Side-chain substitutions in a minibinder designed against Rpo6

The target is DNA-directed RNA polymerase subunit Rpo6 from the TACK group: MGWGFKLITSEKTITGPPRLTRFEKARIIGARALQISLGAPILIETPENVSHPIDIAKLELEKGFLPITIRRKLPDGSYVDIAIQDLVQAEKEG

The starting design is a 69-residue minibinder: DPYNELEIEIRRKGPKIKIKIKMFFEVDDVKVKMNVKIYINLKGDDPTVVIEIKFIARDVNGGEEEEDQ

The predicted pose of the binder on its target:
């Protein structure tokens, strides 16, 4: 009874808000800027006037080229991991 | 620009290296201060790396804070 229905949602089901919160965004930018400061390769083609690691990280996030997952803590203390690309896509569709 | 600052200090004493990184920035009305300390010990066959991060973020309009420890 009822087992015949299927999960209709795509594989891009988002737990929590369908976009990065301002604080999640800040954390990602800080972490990425740290990596860039330590010599990590830059994942985008930057304009000539953008050379500061923080500004580069902001652009990488804005373009959705960071292959990073975020971890959201649920009220029960467990965690879910969400790909940033999925959140960027959901925000554009919303 | 005081909200897009990055300072790096490196000290070495023998096989031990300490790196301090301070970042200040703002995004979407959230001001961030991020202090990173990296301790590298190159002694012998057992090199180690320890990273400590203190992340402070506050909403410029609401005073809300988030801290990652």
């Amino acid at each position: 009874m009822g087992w015949g229905f299927k999960l209709i949602t795509s594989e891009k089901t988002i737990t929590g808000p369908p976009r990065l919160t301002r604080f999640e965004k800040a954390r990602i930018i800080g972490a990425r800027a740290l990596q860039i400061s330590l010599g990590a390769p830059i994942l985008i083609e930057t304009p000539e006037n953008v050379s500061h690691p923080i500004d580069i990280a902001k652009l990488e996030l804005e373009k959705g080229f960071l292959p990073i997952t975020i971890r959201r803590k649920l009220p029960d203390g467990s965690y879910v991991d969400i790909a940033i690309q999925d959140l960027v896509q959901a925000e554009k569709e919303g | 620009d005081p909200y897009n600052e990055l300072e790096i200090e490196i000290r070495r004493k023998g096989p031990k290296i300490k790196i301090k990184i301070k970042m200040f920035f703002e995004v979407d009305d959230v001001k961030v201060k991020m202090n990173v300390k990296i301790y590298i010990n190159l002694k012998g066959d057992d090199p180690t790396v320890v990273i400590e991060i203190k992340f402070i973020a506050r909403d410029v309009n609401g005073g809300e804070e988030e801290e990652d420890q």

The site is mostly helical. Target Phe23, Ala26, Ile29, Gly30, Ala33, Leu34, Leu38 and Ile54 form a nonpolar surface, accompanied by charged Arg22, Lys25, Arg27, Asp55 and Lys58. The binder meets it with strands and loops. Below, residues belong to the binder unless marked as the target's. All structures and binding outcomes are computed predictions, not measurements. Each mutant is compared with its template, the best design so far.

The first mutant changes leucine 6 to arginine, methionine 34 to leucine and phenylalanine 55 to glutamate. Leu6 rests on target Pro53, Met34 on target Gly30 and Leu34, and Phe55 on target Ala26 and Arg27. The calculation strongly disfavors it and finds no reliable pose. Placing charges at nonpolar contacts is a plausible cause.

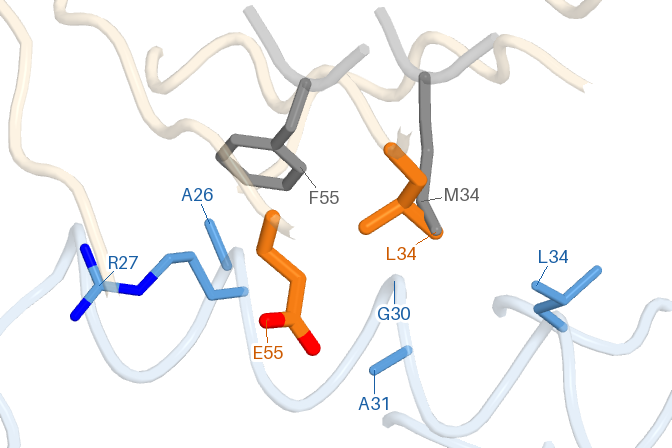
Methionine 34 to leucine and phenylalanine 55 to glutamate near target Ala26, Arg27, Gly30 and Leu34, with old side chains gray, new ones orange and target residues blue. Dashes in these pictures mark polar contacts in a single prediction; a bond that most other predictions lack is treated as absent in the text.

Next come phenylalanine 24 to tyrosine, aspartate 28 to lysine and aspartate 59 to glutamate. Phe24 grazes target Ile54, while Asp28 and Asp59 form salt bridges with target Lys25 and Arg22, respectively. Predicted affinity falls sharply, leaving the pose uncertain. Lys28 may be repelled by this basic patch.

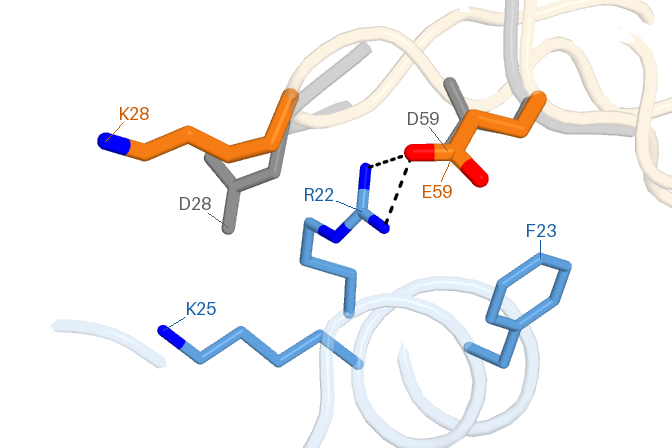
Aspartate 28 to lysine and aspartate 59 to glutamate beside target Arg22, Phe23 and Lys25.

Methionine 23 to phenylalanine is combined with glutamate 26 to glutamine and aspartate 28 to asparagine. Met23 lies against target Ala33 and Leu34, the Glu26 backbone hydrogen-bonds to target Lys58, and Asp28 pairs with target Lys25. The mutant ranks far lower, without a dependable pose. The rigid ring or the lost charges could be responsible.

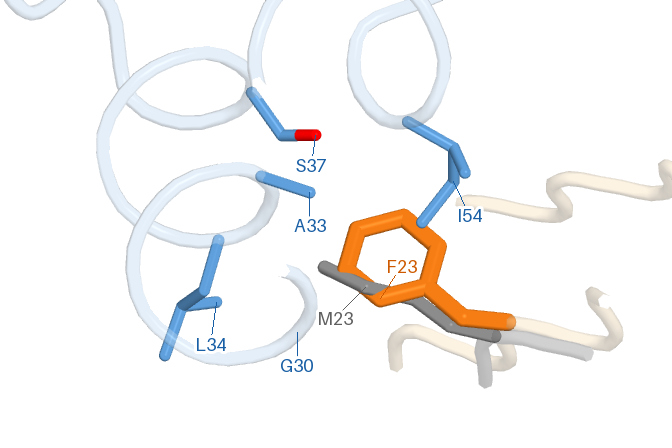
Methionine 23 to phenylalanine near target Gly30, Ala33 and Leu34.

Methionine 23 to leucine and glutamate 26 to isoleucine revisit the contacts with target Ala33, Leu34 and Lys58. The pair is predicted to impair binding severely, and no clear arrangement emerges. Branched leucine may fit less well than flexible methionine, although position 26 could equally matter.

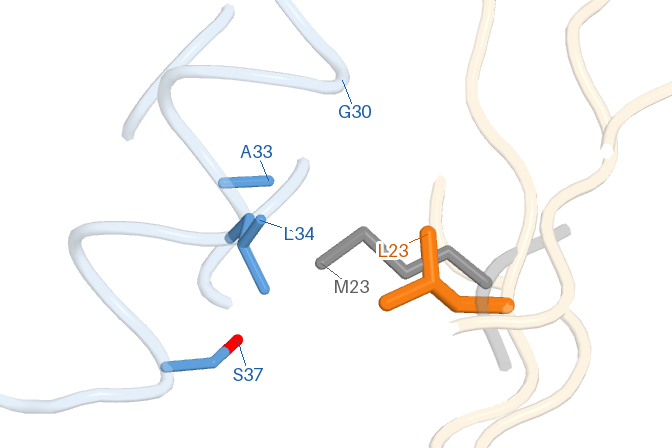
Methionine 23 to leucine, overlaid on the template's pose, near target Ala33 and Leu34.

Another mutant changes valine 30 to phenylalanine, phenylalanine 55 to valine and glutamate 66 to tryptophan. Val30 touches target Arg22 and Phe23, Phe55 covers target Ala26 and Arg27, and Glu66 has no persistent partner. It ranks far lower and cannot be placed reliably, perhaps because position 30 becomes crowded while position 55 is underfilled.

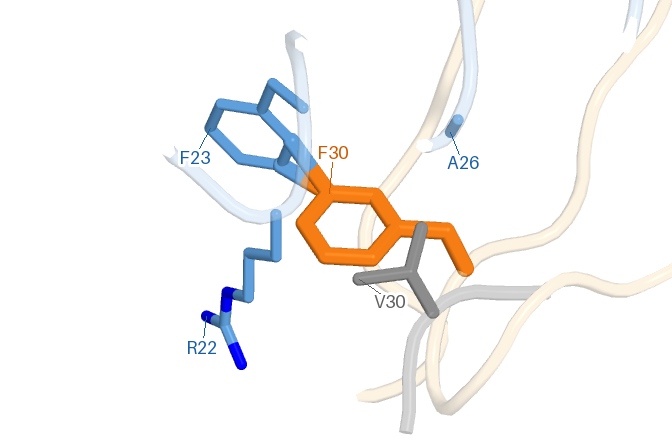
Valine 30 to phenylalanine beside target Arg22, Phe23 and Ala26.

Methionine 23 to tyrosine, phenylalanine 24 to methionine and phenylalanine 55 to tryptophan alter residues lying by target Ala33, Ile54 and Ala26, respectively. The set is heavily disfavored by the calculation. No trustworthy pose results, but the larger rings may hold the binder away from the helix.

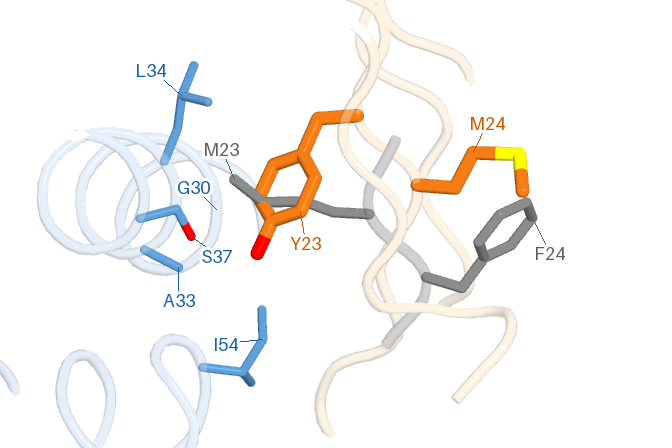
Methionine 23 to tyrosine and phenylalanine 24 to methionine near target Ala33, Leu34 and Ile54.

Still on the starting design, aspartate 28 to glutamate joins aspartate 68 to tyrosine. Asp28 pairs with target Lys25 and hydrogen-bonds through its backbone to target Arg22, while Asp68 only brushes target Arg27. Predicted affinity rises, and this mutant becomes the template. Glu28 preserves both interactions, and Tyr68 lies against target Arg27 and hydrogen-bonds to it. That added contact may explain the gain, though neither substitution is tested alone.

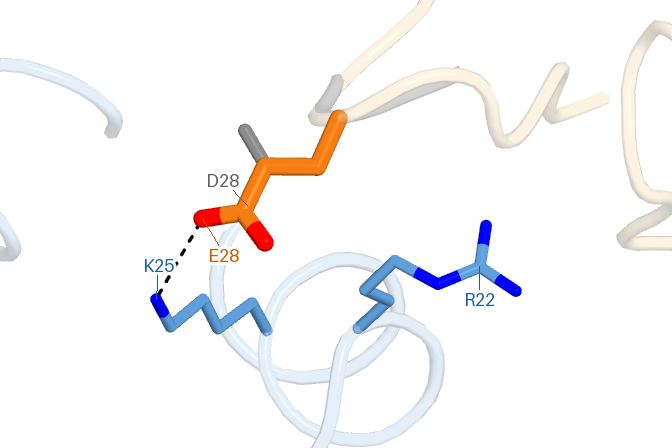
Aspartate 28 to glutamate beside target Arg22 and Lys25.

Methionine 34 to isoleucine and phenylalanine 55 to methionine change the side chains covering target Gly30 and Leu34, and target Ala26 and Arg27. The mutant ranks lower. Met55 keeps both partners, but Ile34 no longer reaches target Leu34, suggesting that side-chain length matters there.

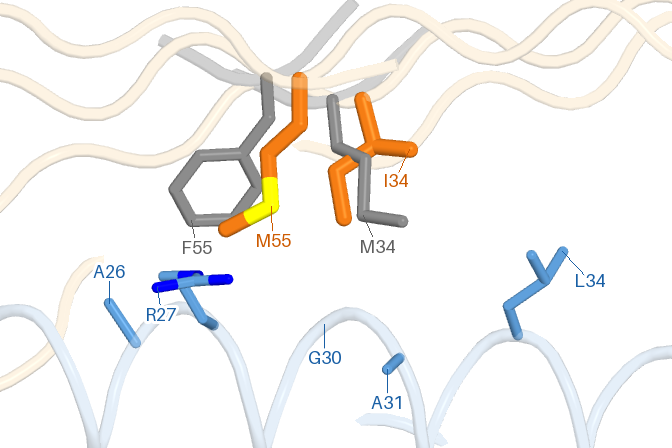
Methionine 34 to isoleucine and phenylalanine 55 to methionine near target Ala26, Arg27, Gly30 and Leu34.

Leucine 6 to asparagine, glutamate 28 to tryptophan and aspartate 59 to tyrosine replace partners of target Pro53, Lys25 and Arg22, respectively. Predicted affinity drops steeply, with no convincing pose. Removing both acids from the basic patch is a likely contributor.

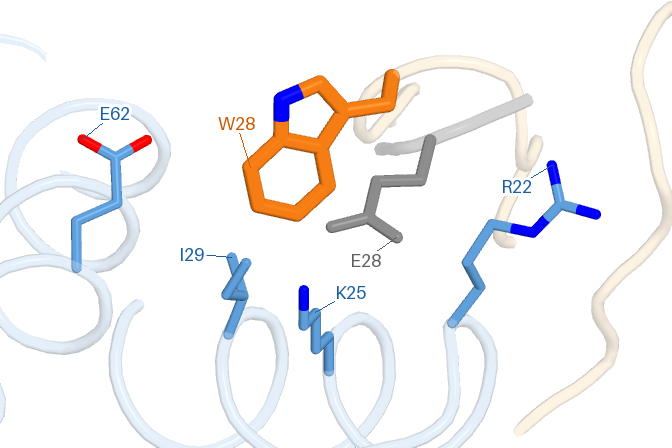
Glutamate 28 to tryptophan near target Arg22, Lys25 and Ile29.

The next mutant changes asparagine 4 to arginine, isoleucine 21 to valine and glutamate 66 to valine. In this template Asn4 only skims target Asp55 and its neighbors, Ile21 touches target Leu34 and Leu38, and Glu66 grazes target Phe23. The set is predicted to improve binding and is carried forward. Arg4 forms a salt bridge with target Asp55 and lies along target His52 and Ile54, while Val66 settles against target Phe23. These gains apparently outweigh the contact with target Leu38 that Val21 gives up.

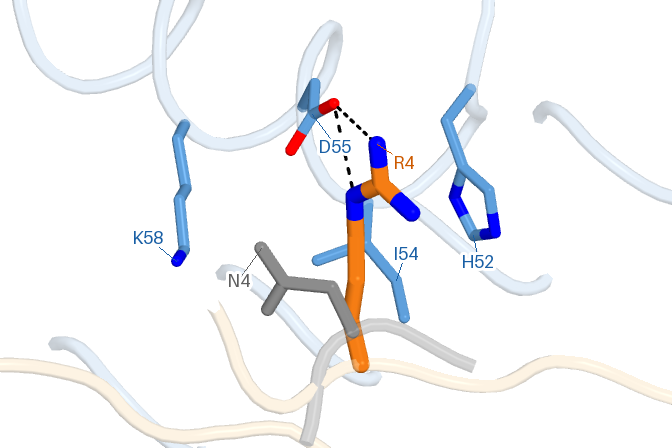
Asparagine 4 to arginine among target His52, Ile54, Asp55 and Lys58.

Glutamate 5 to serine, isoleucine 8 to lysine and glutamate 67 to histidine follow. Glu5 brushes target Ile54, Ile8 rests on target Ser37, and Glu67 makes no lasting contact. This mutant ranks higher and becomes the template. Lys8 hydrogen-bonds to the backbone of target Ser37, and Ile19 now meets target Leu38. Either contact may help, as may the removal of two negative charges.

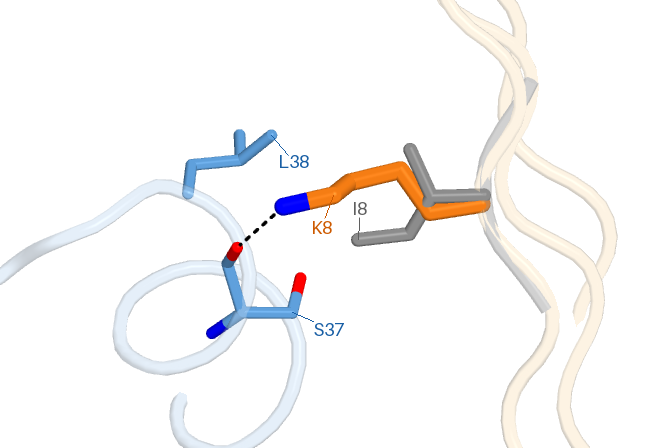
Isoleucine 8 to lysine beside target Ser37 and Leu38.

Serine 5 to glutamine and glutamate 64 to valine affect marginal contacts, the former with target His52 and Ile54 and the latter with target Phe23. Predicted affinity is about the same, so the template stays. Val64 gains packing against target Phe23 while Ile19 loses target Leu38, possibly an even trade.

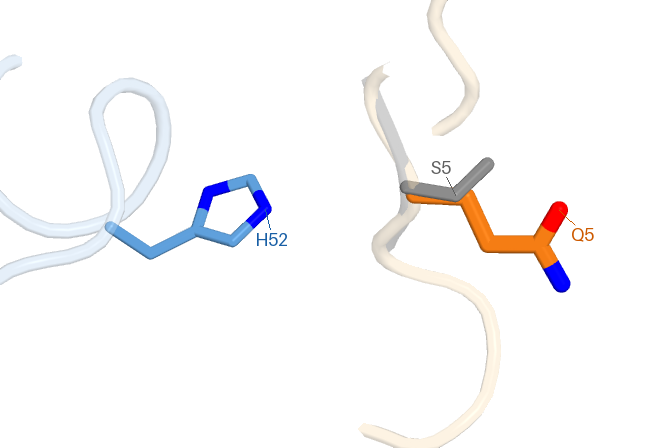
Serine 5 to glutamine near target His52.

Valine 36 to aspartate, aspartate 59 to tyrosine and valine 66 to phenylalanine replace partners of target Leu34, Arg22 and Phe23, respectively. The calculation strongly disfavors the mutant and leaves its placement unresolved. A carboxylate against leucine and a lost salt bridge could both be costly.

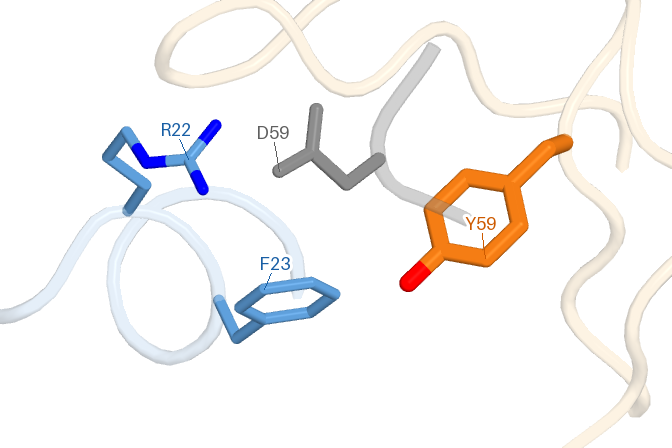
Aspartate 59 to tyrosine, overlaid on the template's pose, beside target Arg22 and Phe23.

Leucine 6 to histidine accompanies lysine 8 to leucine and aspartate 59 to glutamate. Leu6 touches target Ser37 and Pro53, Lys8 bonds to target Ser37, and Asp59 pairs with target Arg22. The combination is predicted to impair binding. His6 hydrogen-bonds to target Ser37 and Glu59 keeps the salt bridge, but the Lys8 bond disappears, along with some packing by Arg4, Ile19 and Met23. These scattered losses may outweigh the gains.

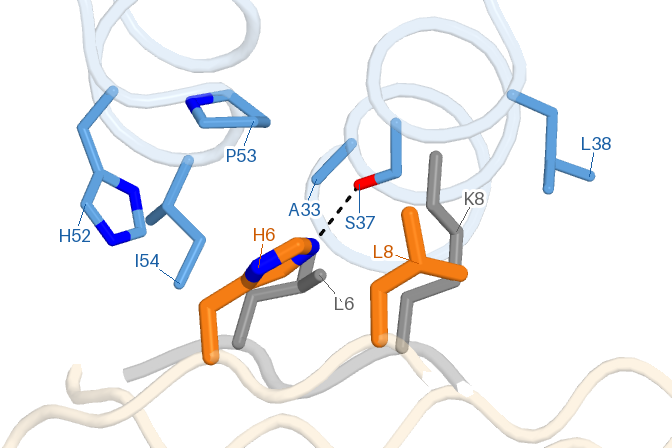
Leucine 6 to histidine and lysine 8 to leucine near target Ser37, Leu38, His52 and Pro53.

Lysine 8 to glutamate and phenylalanine 24 to leucine alter the hydrogen-bond partner of target Ser37 and a faint contact with target Ile54. The mutant ranks far lower. Neither new residue holds a target contact, and Arg4 loses its packing, although Ile38 gains target Leu38. Glutamate cannot donate a hydrogen bond as lysine does, which may loosen this strand.

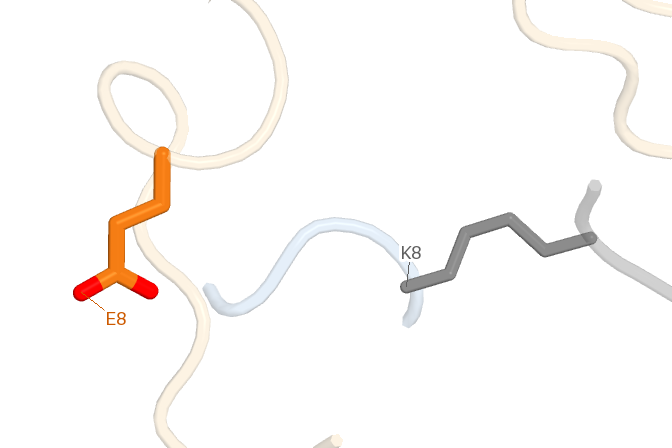
Lysine 8 to glutamate, with the template overlaid on the mutant's pose and no target residue near enough to draw.

Serine 5 to phenylalanine, aspartate 29 to arginine and tyrosine 68 to tryptophan are made together. Ser5 skims target His52 and Ile54, Asp29 grazes target Arg22, and Tyr68 lies against target Arg27. The ranking is essentially unchanged, and the template is retained. Trp68 keeps the packing and the other two remain peripheral, which probably explains the tolerance.

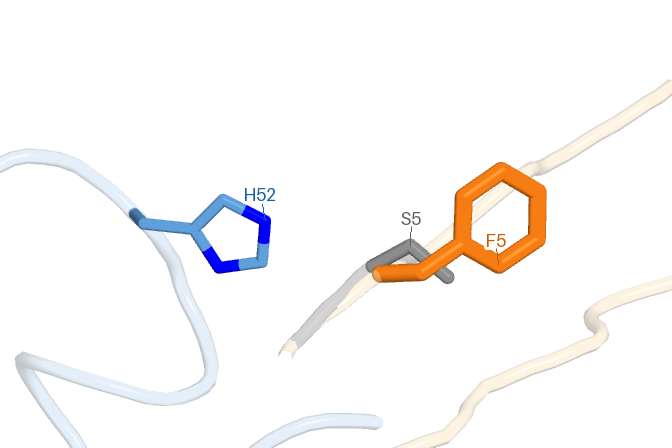
Serine 5 to phenylalanine near target His52.

The best design ranks far above the start and carries Arg4, Ser5, Lys8, Val21, Glu28, Val66, His67 and Tyr68: DPYRSLEKEIRRKGPKIKIKVKMFFEVEDVKVKMNVKIYINLKGDDPTVVIEIKFIARDVNGGEEVHYQ

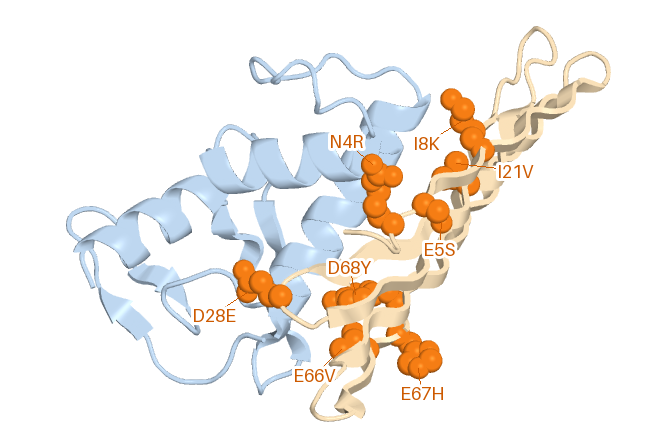
The final complex, with the target pale blue, the binder pale orange and side chains that differ from the start as orange spheres.

Because substitutions always come in groups, the preferences of single positions remain inferences. The predictions favor a nonpolar center, with Met23, Phe25, Met34 and Phe55 covering the target helix from Ala26 to Leu34, supported by Leu6, Val27, Val30 and Val36. Around it they favor acids at 28 and 59 for target Lys25 and Arg22, arginine at 4 for target Asp55, and lysine at 8 for the backbone of target Ser37. A small nonpolar residue at 66 suits target Phe23, and an aromatic ring at 68 suits target Arg27, while position 5 tolerates varied side chains. The calculations disfavor mutants that put charge into the nonpolar center, reshape positions 23, 34 or 55, remove the acids at 28 or 59, or give up Lys8.